# Sequence changes in a nanobody against a HAD family hydrolase

The target is a HAD family hydrolase from Bacteroidota.

Target sequence: MPKKAIIYDLDNTIYPVSSIGDKLFGPLFDLILQSGKHSDSIEDIKKAIMRTPFRLVAERHNFSDELTAKAIELQEAMDYKYVIHPFEDYPEIKNIPGERFLVTTGFKTMQMSKIKQMGIENDFKEVHVVNPAVSSKKEVFADILQRNNYKPEEVLVVGDDPESEIQAAKALGIPTVLYDKHEEQDTGLATYKISHFAALKDIYLNS

Starting nanobody, numbered sequentially along the chain: DVQLVESGGGLVQPGGSLRLSCAASESISGINILAWYRQGPGEQRELVAVILKNGKSIYADSVKGRFTISRDNAKNMVYLLMSNLRPEDTAVYYCNRNGLEPWGQGTQVTVSS

All structures here are computed, and each mutation's effect is inferred from the modelled interface rather than measured.

## Round 1

How is predicted binding affected by G30S? It isn't, really. This CDR1 position makes no lasting target contact as glycine or serine. The binder's Asp61 gains a salt bridge to target Lys37, without apparent benefit. The starting design remains the incumbent, the best so far.

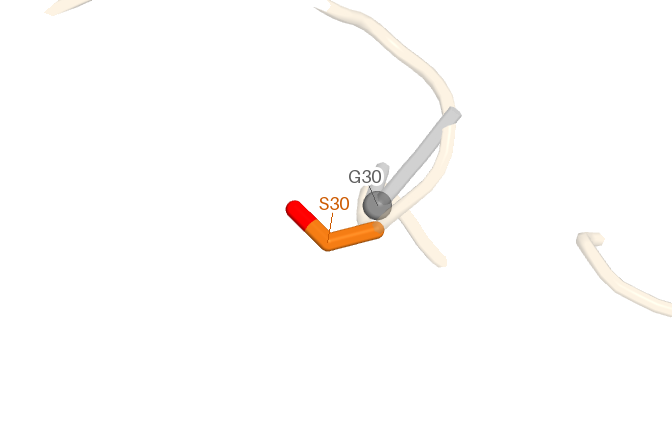
G30S, with the old side chain gray and the new one orange; target residues, blue in close-ups, are too distant to appear. Here and below, any dashes link polar atoms that lie close in one sampled model; some don't hold up in repeat predictions, and the text doesn't count them.

## Round 2

Are L100D and E101D together good or bad for predicted binding? Good. In CDR3, Leu100 rests against the target's Lys23 and Tyr82. Asp100 keeps the tyrosine contact, adding a hydrogen bond to it and a salt bridge to Lys23. Where Glu101 only grazes Tyr82, Asp101 forms a backbone hydrogen bond with target Lys81. The binder's Ile58 also picks up target Leu31.

Short acidic side chains plausibly suit this lysine-bearing patch, though neither mutation can be credited alone. Both enter the incumbent.

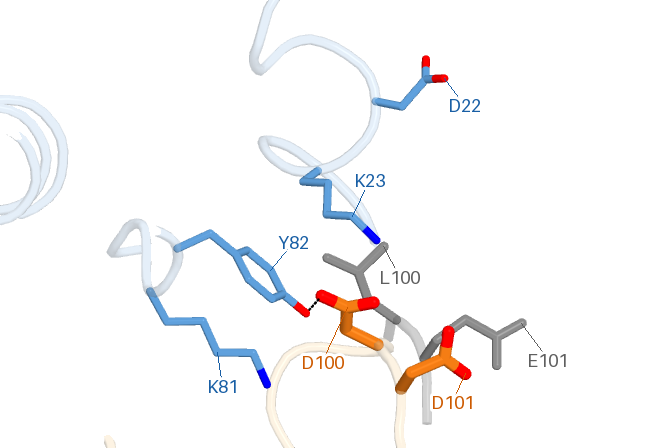
L100D and E101D beside target Asp22, Lys23, Lys81 and Tyr82.

## Round 3

Does N32F leave predicted binding unchanged? No, it drops sharply. Asn32 in CDR1 lies against target Ala77, hydrogen bonding to its backbone and to Asp79 where a helix gives way to a loop. With Phe32, the binder cannot be reliably placed. The ring can supply neither bond, a likely reason for the loss.

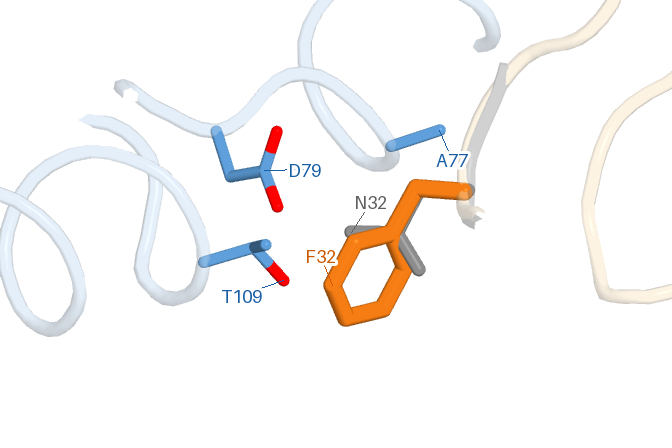
N32F laid onto the earlier pose, near target Ala77, Asp79 and Thr109.

## Round 4

How do I33V, V50M and L52F affect modelled binding? Very negatively. In the incumbent, Ile33 of CDR1 meets the target's Leu74, Ala77 and Met78, while in CDR2 Val50 brushes Leu74 and Leu52 covers Ala77. The variant yields no dependable complex. Larger residues at 50 and 52 may crowd this nonpolar helix face, but the mutations cannot be separated here.

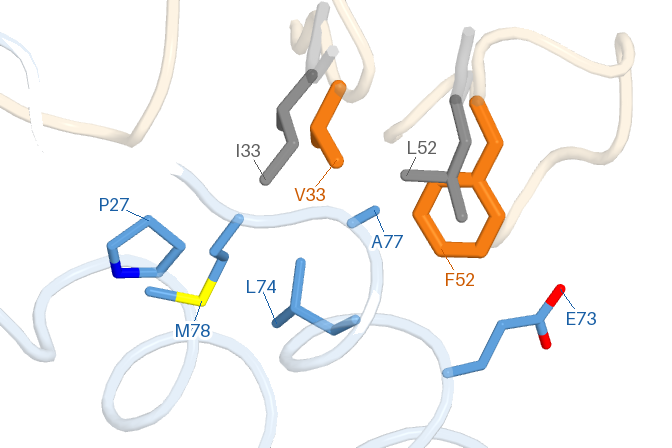
I33V and L52F with target Pro27, Glu73, Leu74, Ala77 and Met78.

## Round 5

Is pairing K56R with D100K good or bad for expected binding? Very bad. The incumbent has salt bridges from Lys56 in CDR2 to target Glu73 and from Asp100 to target Lys23; the variant's position on the target is uncertain. Arginine preserves the positive charge, whereas Lys100 would face another lysine, making that reversal the likelier, though unproven, cause.

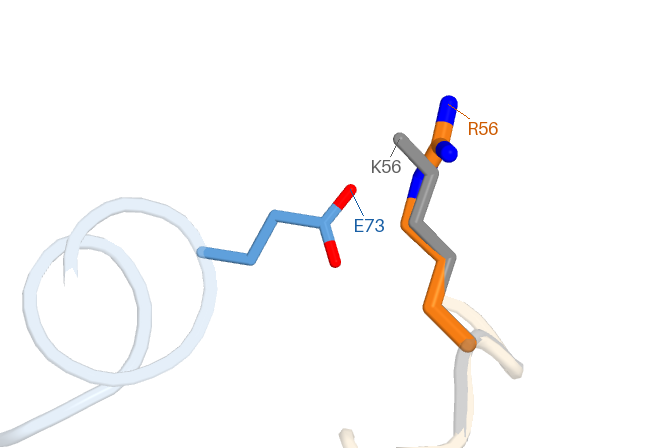
K56R laid onto the earlier pose, beside target Glu73.

## Round 6

Do I33L and D101M leave modelled binding unchanged? No, it falls steeply. The binder's Leu33 keeps target Leu74 but loses Ala77 and Met78. Met101 merely skims target Lys81 and Tyr82, without the earlier backbone hydrogen bond.

Elsewhere, the hydrogen bond to target Asp79 passes from the binder's Asn32 to Asn98, and framework Leu47 leaves target Asp30 and Leu31. Leucine's different branching may fit poorly, but either mutation could be responsible.

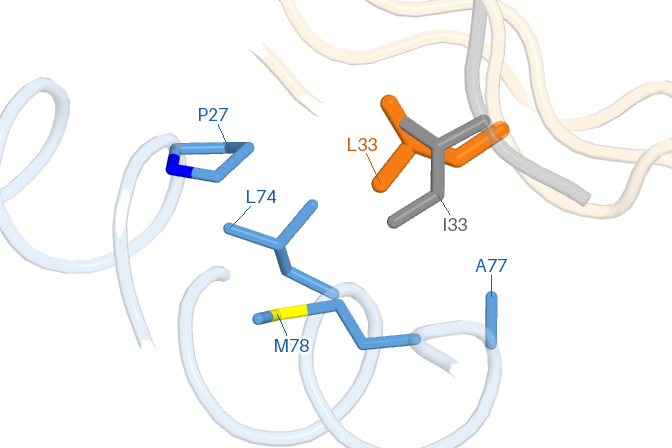
I33L among target Pro27, Leu74, Ala77 and Met78.

## Round 7

What does N32L do to predicted binding? It harms it greatly, and no credible arrangement emerges. Leucine is close to asparagine in size but cannot reproduce its hydrogen bonds to target Ala77 and Asp79. Alongside round 3, this suggests that the binder needs polarity here and that bulk alone is not the problem.

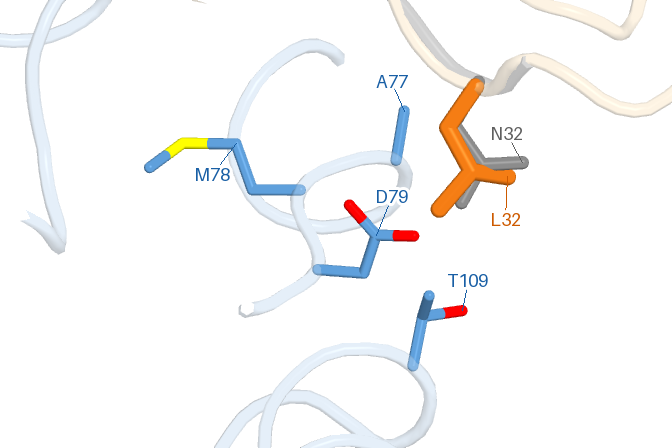
N32L laid onto the earlier pose, near target Ala77, Met78, Asp79 and Thr109.

## Round 8

Is G30S, now on the incumbent from round 2, good or bad for predicted binding? Neither. Again, neither glycine nor serine holds a target contact, so the added hydroxyl seems to have nothing to engage. The binder keeps Gly30.

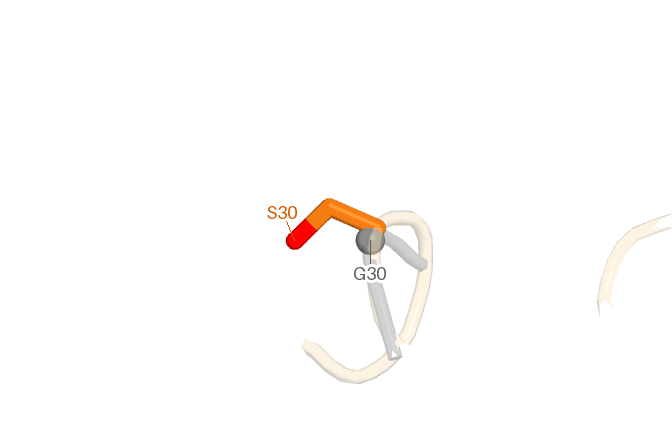
G30S, with no target residue near enough to draw.

## Round 9

Does I33Q leave expected binding unchanged? No, it goes down. The binder's Gln33 abandons target Leu74, Ala77 and Met78, instead touching Pro27 and hydrogen bonding to the backbone of Leu24. Its neighbor Asn32 picks up Met78, but Asp100 loses target Tyr82 and Leu47 loses target Asp30. The new polar bond apparently cannot repay the lost hydrophobic fit.

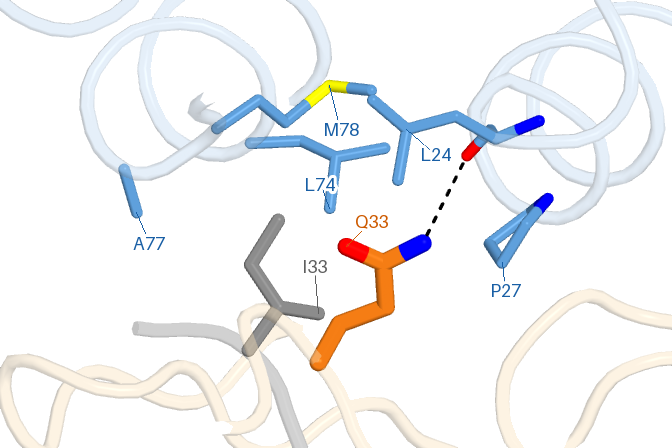
I33Q with target Leu24, Pro27, Leu74, Ala77 and Met78.

## Round 10

How is computed binding affected by V50M, I58S and G99E? Very negatively, with no trustworthy placement of the binder. The incumbent's Ile58 in CDR2 spans target Leu31, Lys70 and Leu74, while Val50 and Gly99 lightly contact target Leu74 and Pro27, respectively. Serine would strip away nonpolar surface, methionine adds length, and glutamate may bring negative charge near target Asp30. Any of these could contribute.

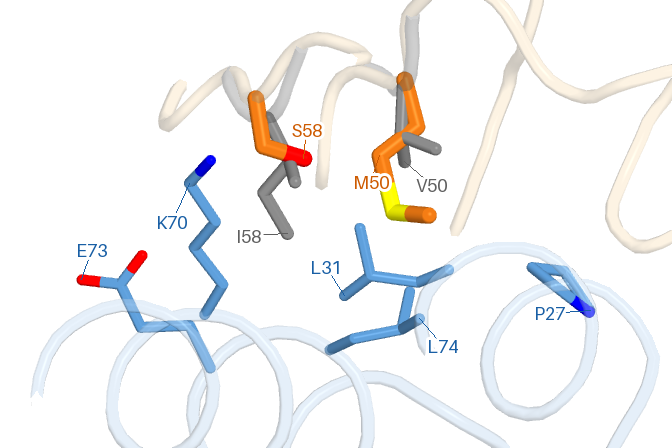
I58S and V50M laid onto the earlier pose, with target Pro27, Leu31, Lys70, Glu73 and Leu74.

## Round 11

Is I33V by itself good or bad for modelled binding? Good. The binder's Val33 retains isoleucine's contacts with target Leu74, Ala77 and Met78. Meanwhile, Lys56 settles against target Glu73, and Asp101 gains a backbone hydrogen bond with target Tyr82.

Valine keeps isoleucine's branching near the backbone with one carbon fewer, which may let the surfaces sit closer. Round 4's loss therefore probably involves V50M, L52F or both. Val33 joins the incumbent, in which Asp100 still hydrogen bonds to Tyr82 but no longer bridges to target Lys23.

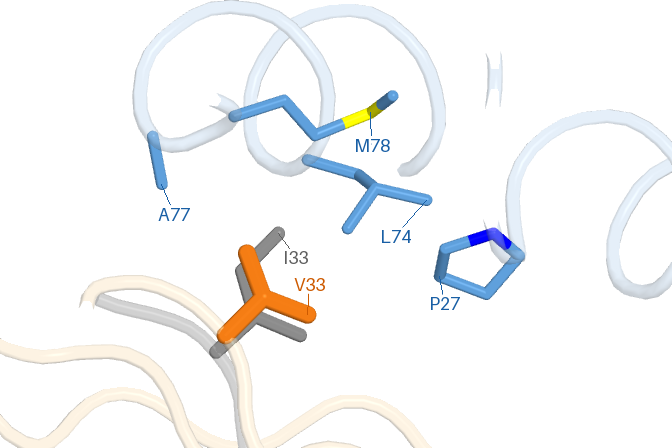
I33V against target Pro27, Leu74, Ala77 and Met78.

## Round 12

Do K56D and D100K leave predicted binding unchanged? No, it plunges, and the complex is not reliably modelled. Asp56 would turn the binder's salt bridge with target Glu73 into a repulsion. Lys100 replaces the hydrogen bond partner of target Tyr82 with a positive charge near target lysines. Both reversals look unfavorable, and their shares are unknown.

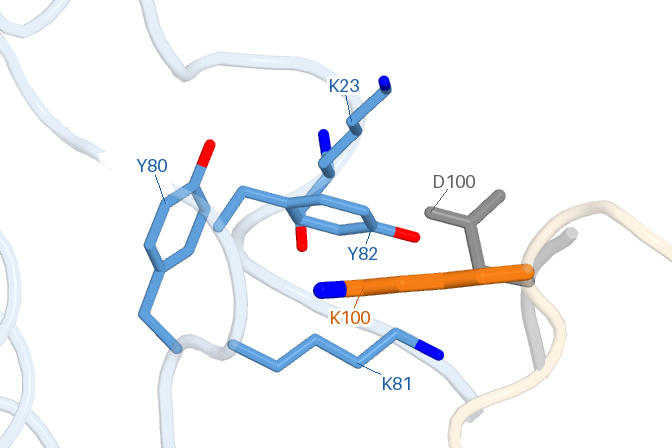
D100K laid onto the earlier pose, near target Lys23, Tyr80, Lys81 and Tyr82.

## Round 13

How do G55R and D100Q affect expected binding? Negatively. Position 55 in CDR2 has no stable target contact before or after. Gln100 still touches target Tyr82, but its hydrogen bond goes to the backbone of target Lys23 instead. The binder's Lys56 fits less closely against target Glu73, and Ile58 loses target Leu31. These losses may matter, though neither mutation is singled out.

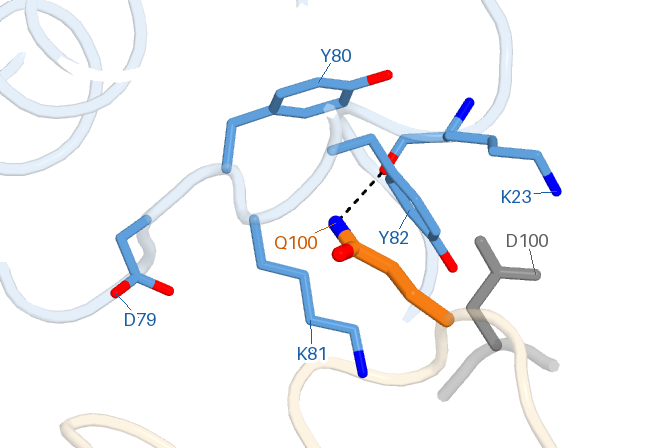
D100Q with target Lys23, Asp79, Tyr80, Lys81 and Tyr82.

## Round 14

Are V50I, G99F and D101N good or bad for computed binding? Very bad. The binder's Ile50 makes fuller contact with target Leu74, but Phe99 finds no lasting partner where glycine grazed target Pro27. Asn101 loses the backbone hydrogen bonds with target Lys81 and Tyr82, and Asp100 trades its bond to Tyr82 for contact with target Lys23. A disturbed CDR3 plausibly outweighs any gain at position 50.

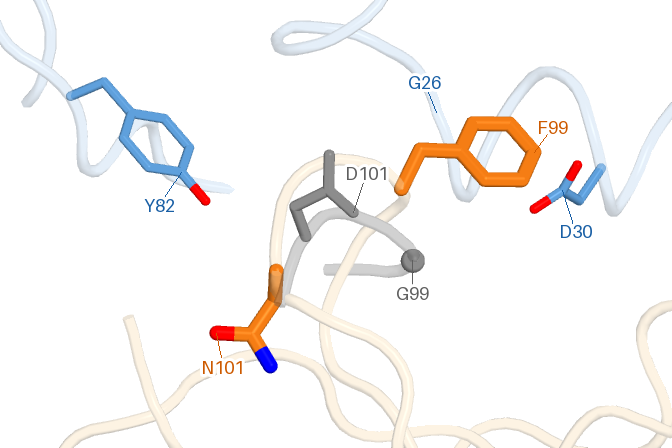
G99F and D101N near target Gly26, Asp30 and Tyr82.

## Round 15

Do N98K and D100M leave modelled binding unchanged? No, it declines sharply, with no convincing docked structure. The incumbent's Asn98 in CDR3 lightly contacts target Gly26, Pro27, Asp79 and Lys81, where a long, positive lysine may fit badly. Met100 gives up aspartate's hydrogen bond to target Tyr82. Either change might account for the result.

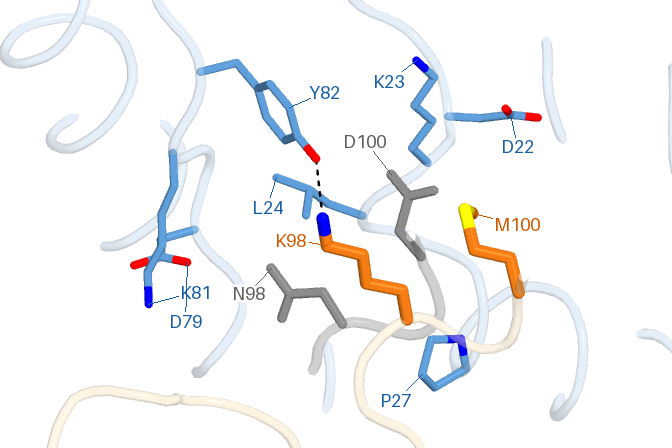
N98K and D100M with target Asp22, Lys23, Leu24, Pro27, Asp79, Lys81 and Tyr82.

## Round 16

How is predicted binding affected by G55R, G99S and D100Q? Positively. The binder's Ser99 hydrogen bonds to target Asp30, where glycine only brushed Pro27. Gln100 leaves target Tyr82 to lie against Asp22 and Lys23, while Arg55 stays unengaged.

Elsewhere, the binder's Tyr59 gains a backbone hydrogen bond with target Lys70, Ala60 meets target Gln34, and Asp61 nears the like-charged target Glu66. Val33, Leu47 and Ile58 lose their links to target Ala77, Gln34 and Leu31, respectively.

This variant differs from round 13 only by G99S, so serine makes the difference in this background, probably by anchoring CDR3 with a small hydrogen bond donor. All three mutations are carried forward.

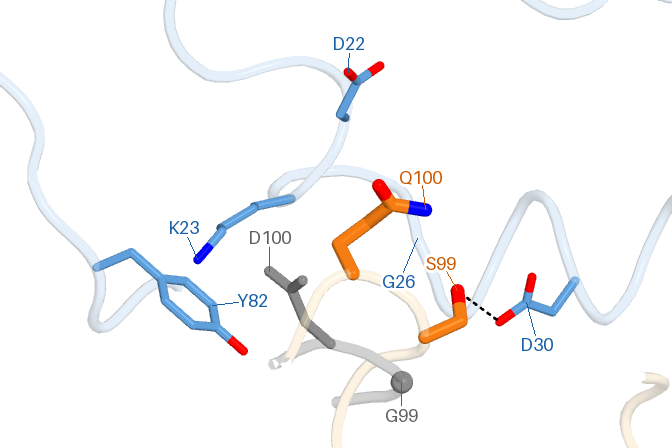
D100Q and G99S with target Asp22, Lys23, Gly26, Asp30 and Tyr82.

## What the predictions favor

The best design overall comes from round 16 and carries I33V, G55R, G99S, L100Q and E101D. Its interface is modelled with confidence, and its predicted binding is far better than the starting design's.

Final sequence: DVQLVESGGGLVQPGGSLRLSCAASESISGINVLAWYRQGPGEQRELVAVILKNRKSIYADSVKGRFTISRDNAKNMVYLLMSNLRPEDTAVYYCNRNSQDPWGQGTQVTVSS

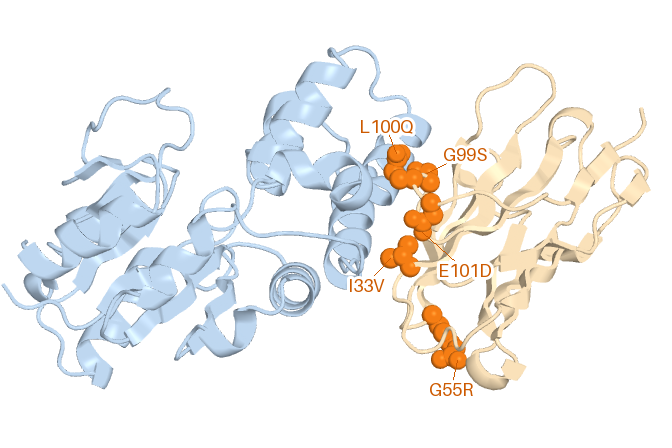
The final complex, with the target pale blue, the binder pale orange and side chains that differ from the start as orange spheres.

The predictions favor compact nonpolar side chains against the target's Pro27, Leu31, Leu74, Ala77 and Met78, supplied by the binder's Val33, Leu47, Leu52 and Ile58. Valine suits position 33 best among those tried, and glutamine does poorly. Variants enlarging Val50 or Leu52, or shrinking Ile58, fare badly, although always in combination with other mutations.

Around this core, the models favor matched polar partners. The binder's Asn32 bonds to the backbone of target Ala77, and replacing it with leucine or phenylalanine is costly. Its Lys56, Asp61 and Lys64 pair with target Glu73, Lys70 and Glu66, respectively, while Tyr37 and Ser99 hydrogen bond to target Asp30.

In CDR3, the favored pattern is serine at 99, a polar residue at 100 (aspartate, or glutamine alongside Ser99) and aspartate at 101, which ends up engaging target Lys23 and Tyr82. Asn98 bonds to the backbone of that same lysine. Lysine at 98 or 100, bulk at 99 and loss of Asp101 appear only in poorly performing combinations and seem best avoided. Positions 30 and 55 make no lasting contact and show no benefit of their own.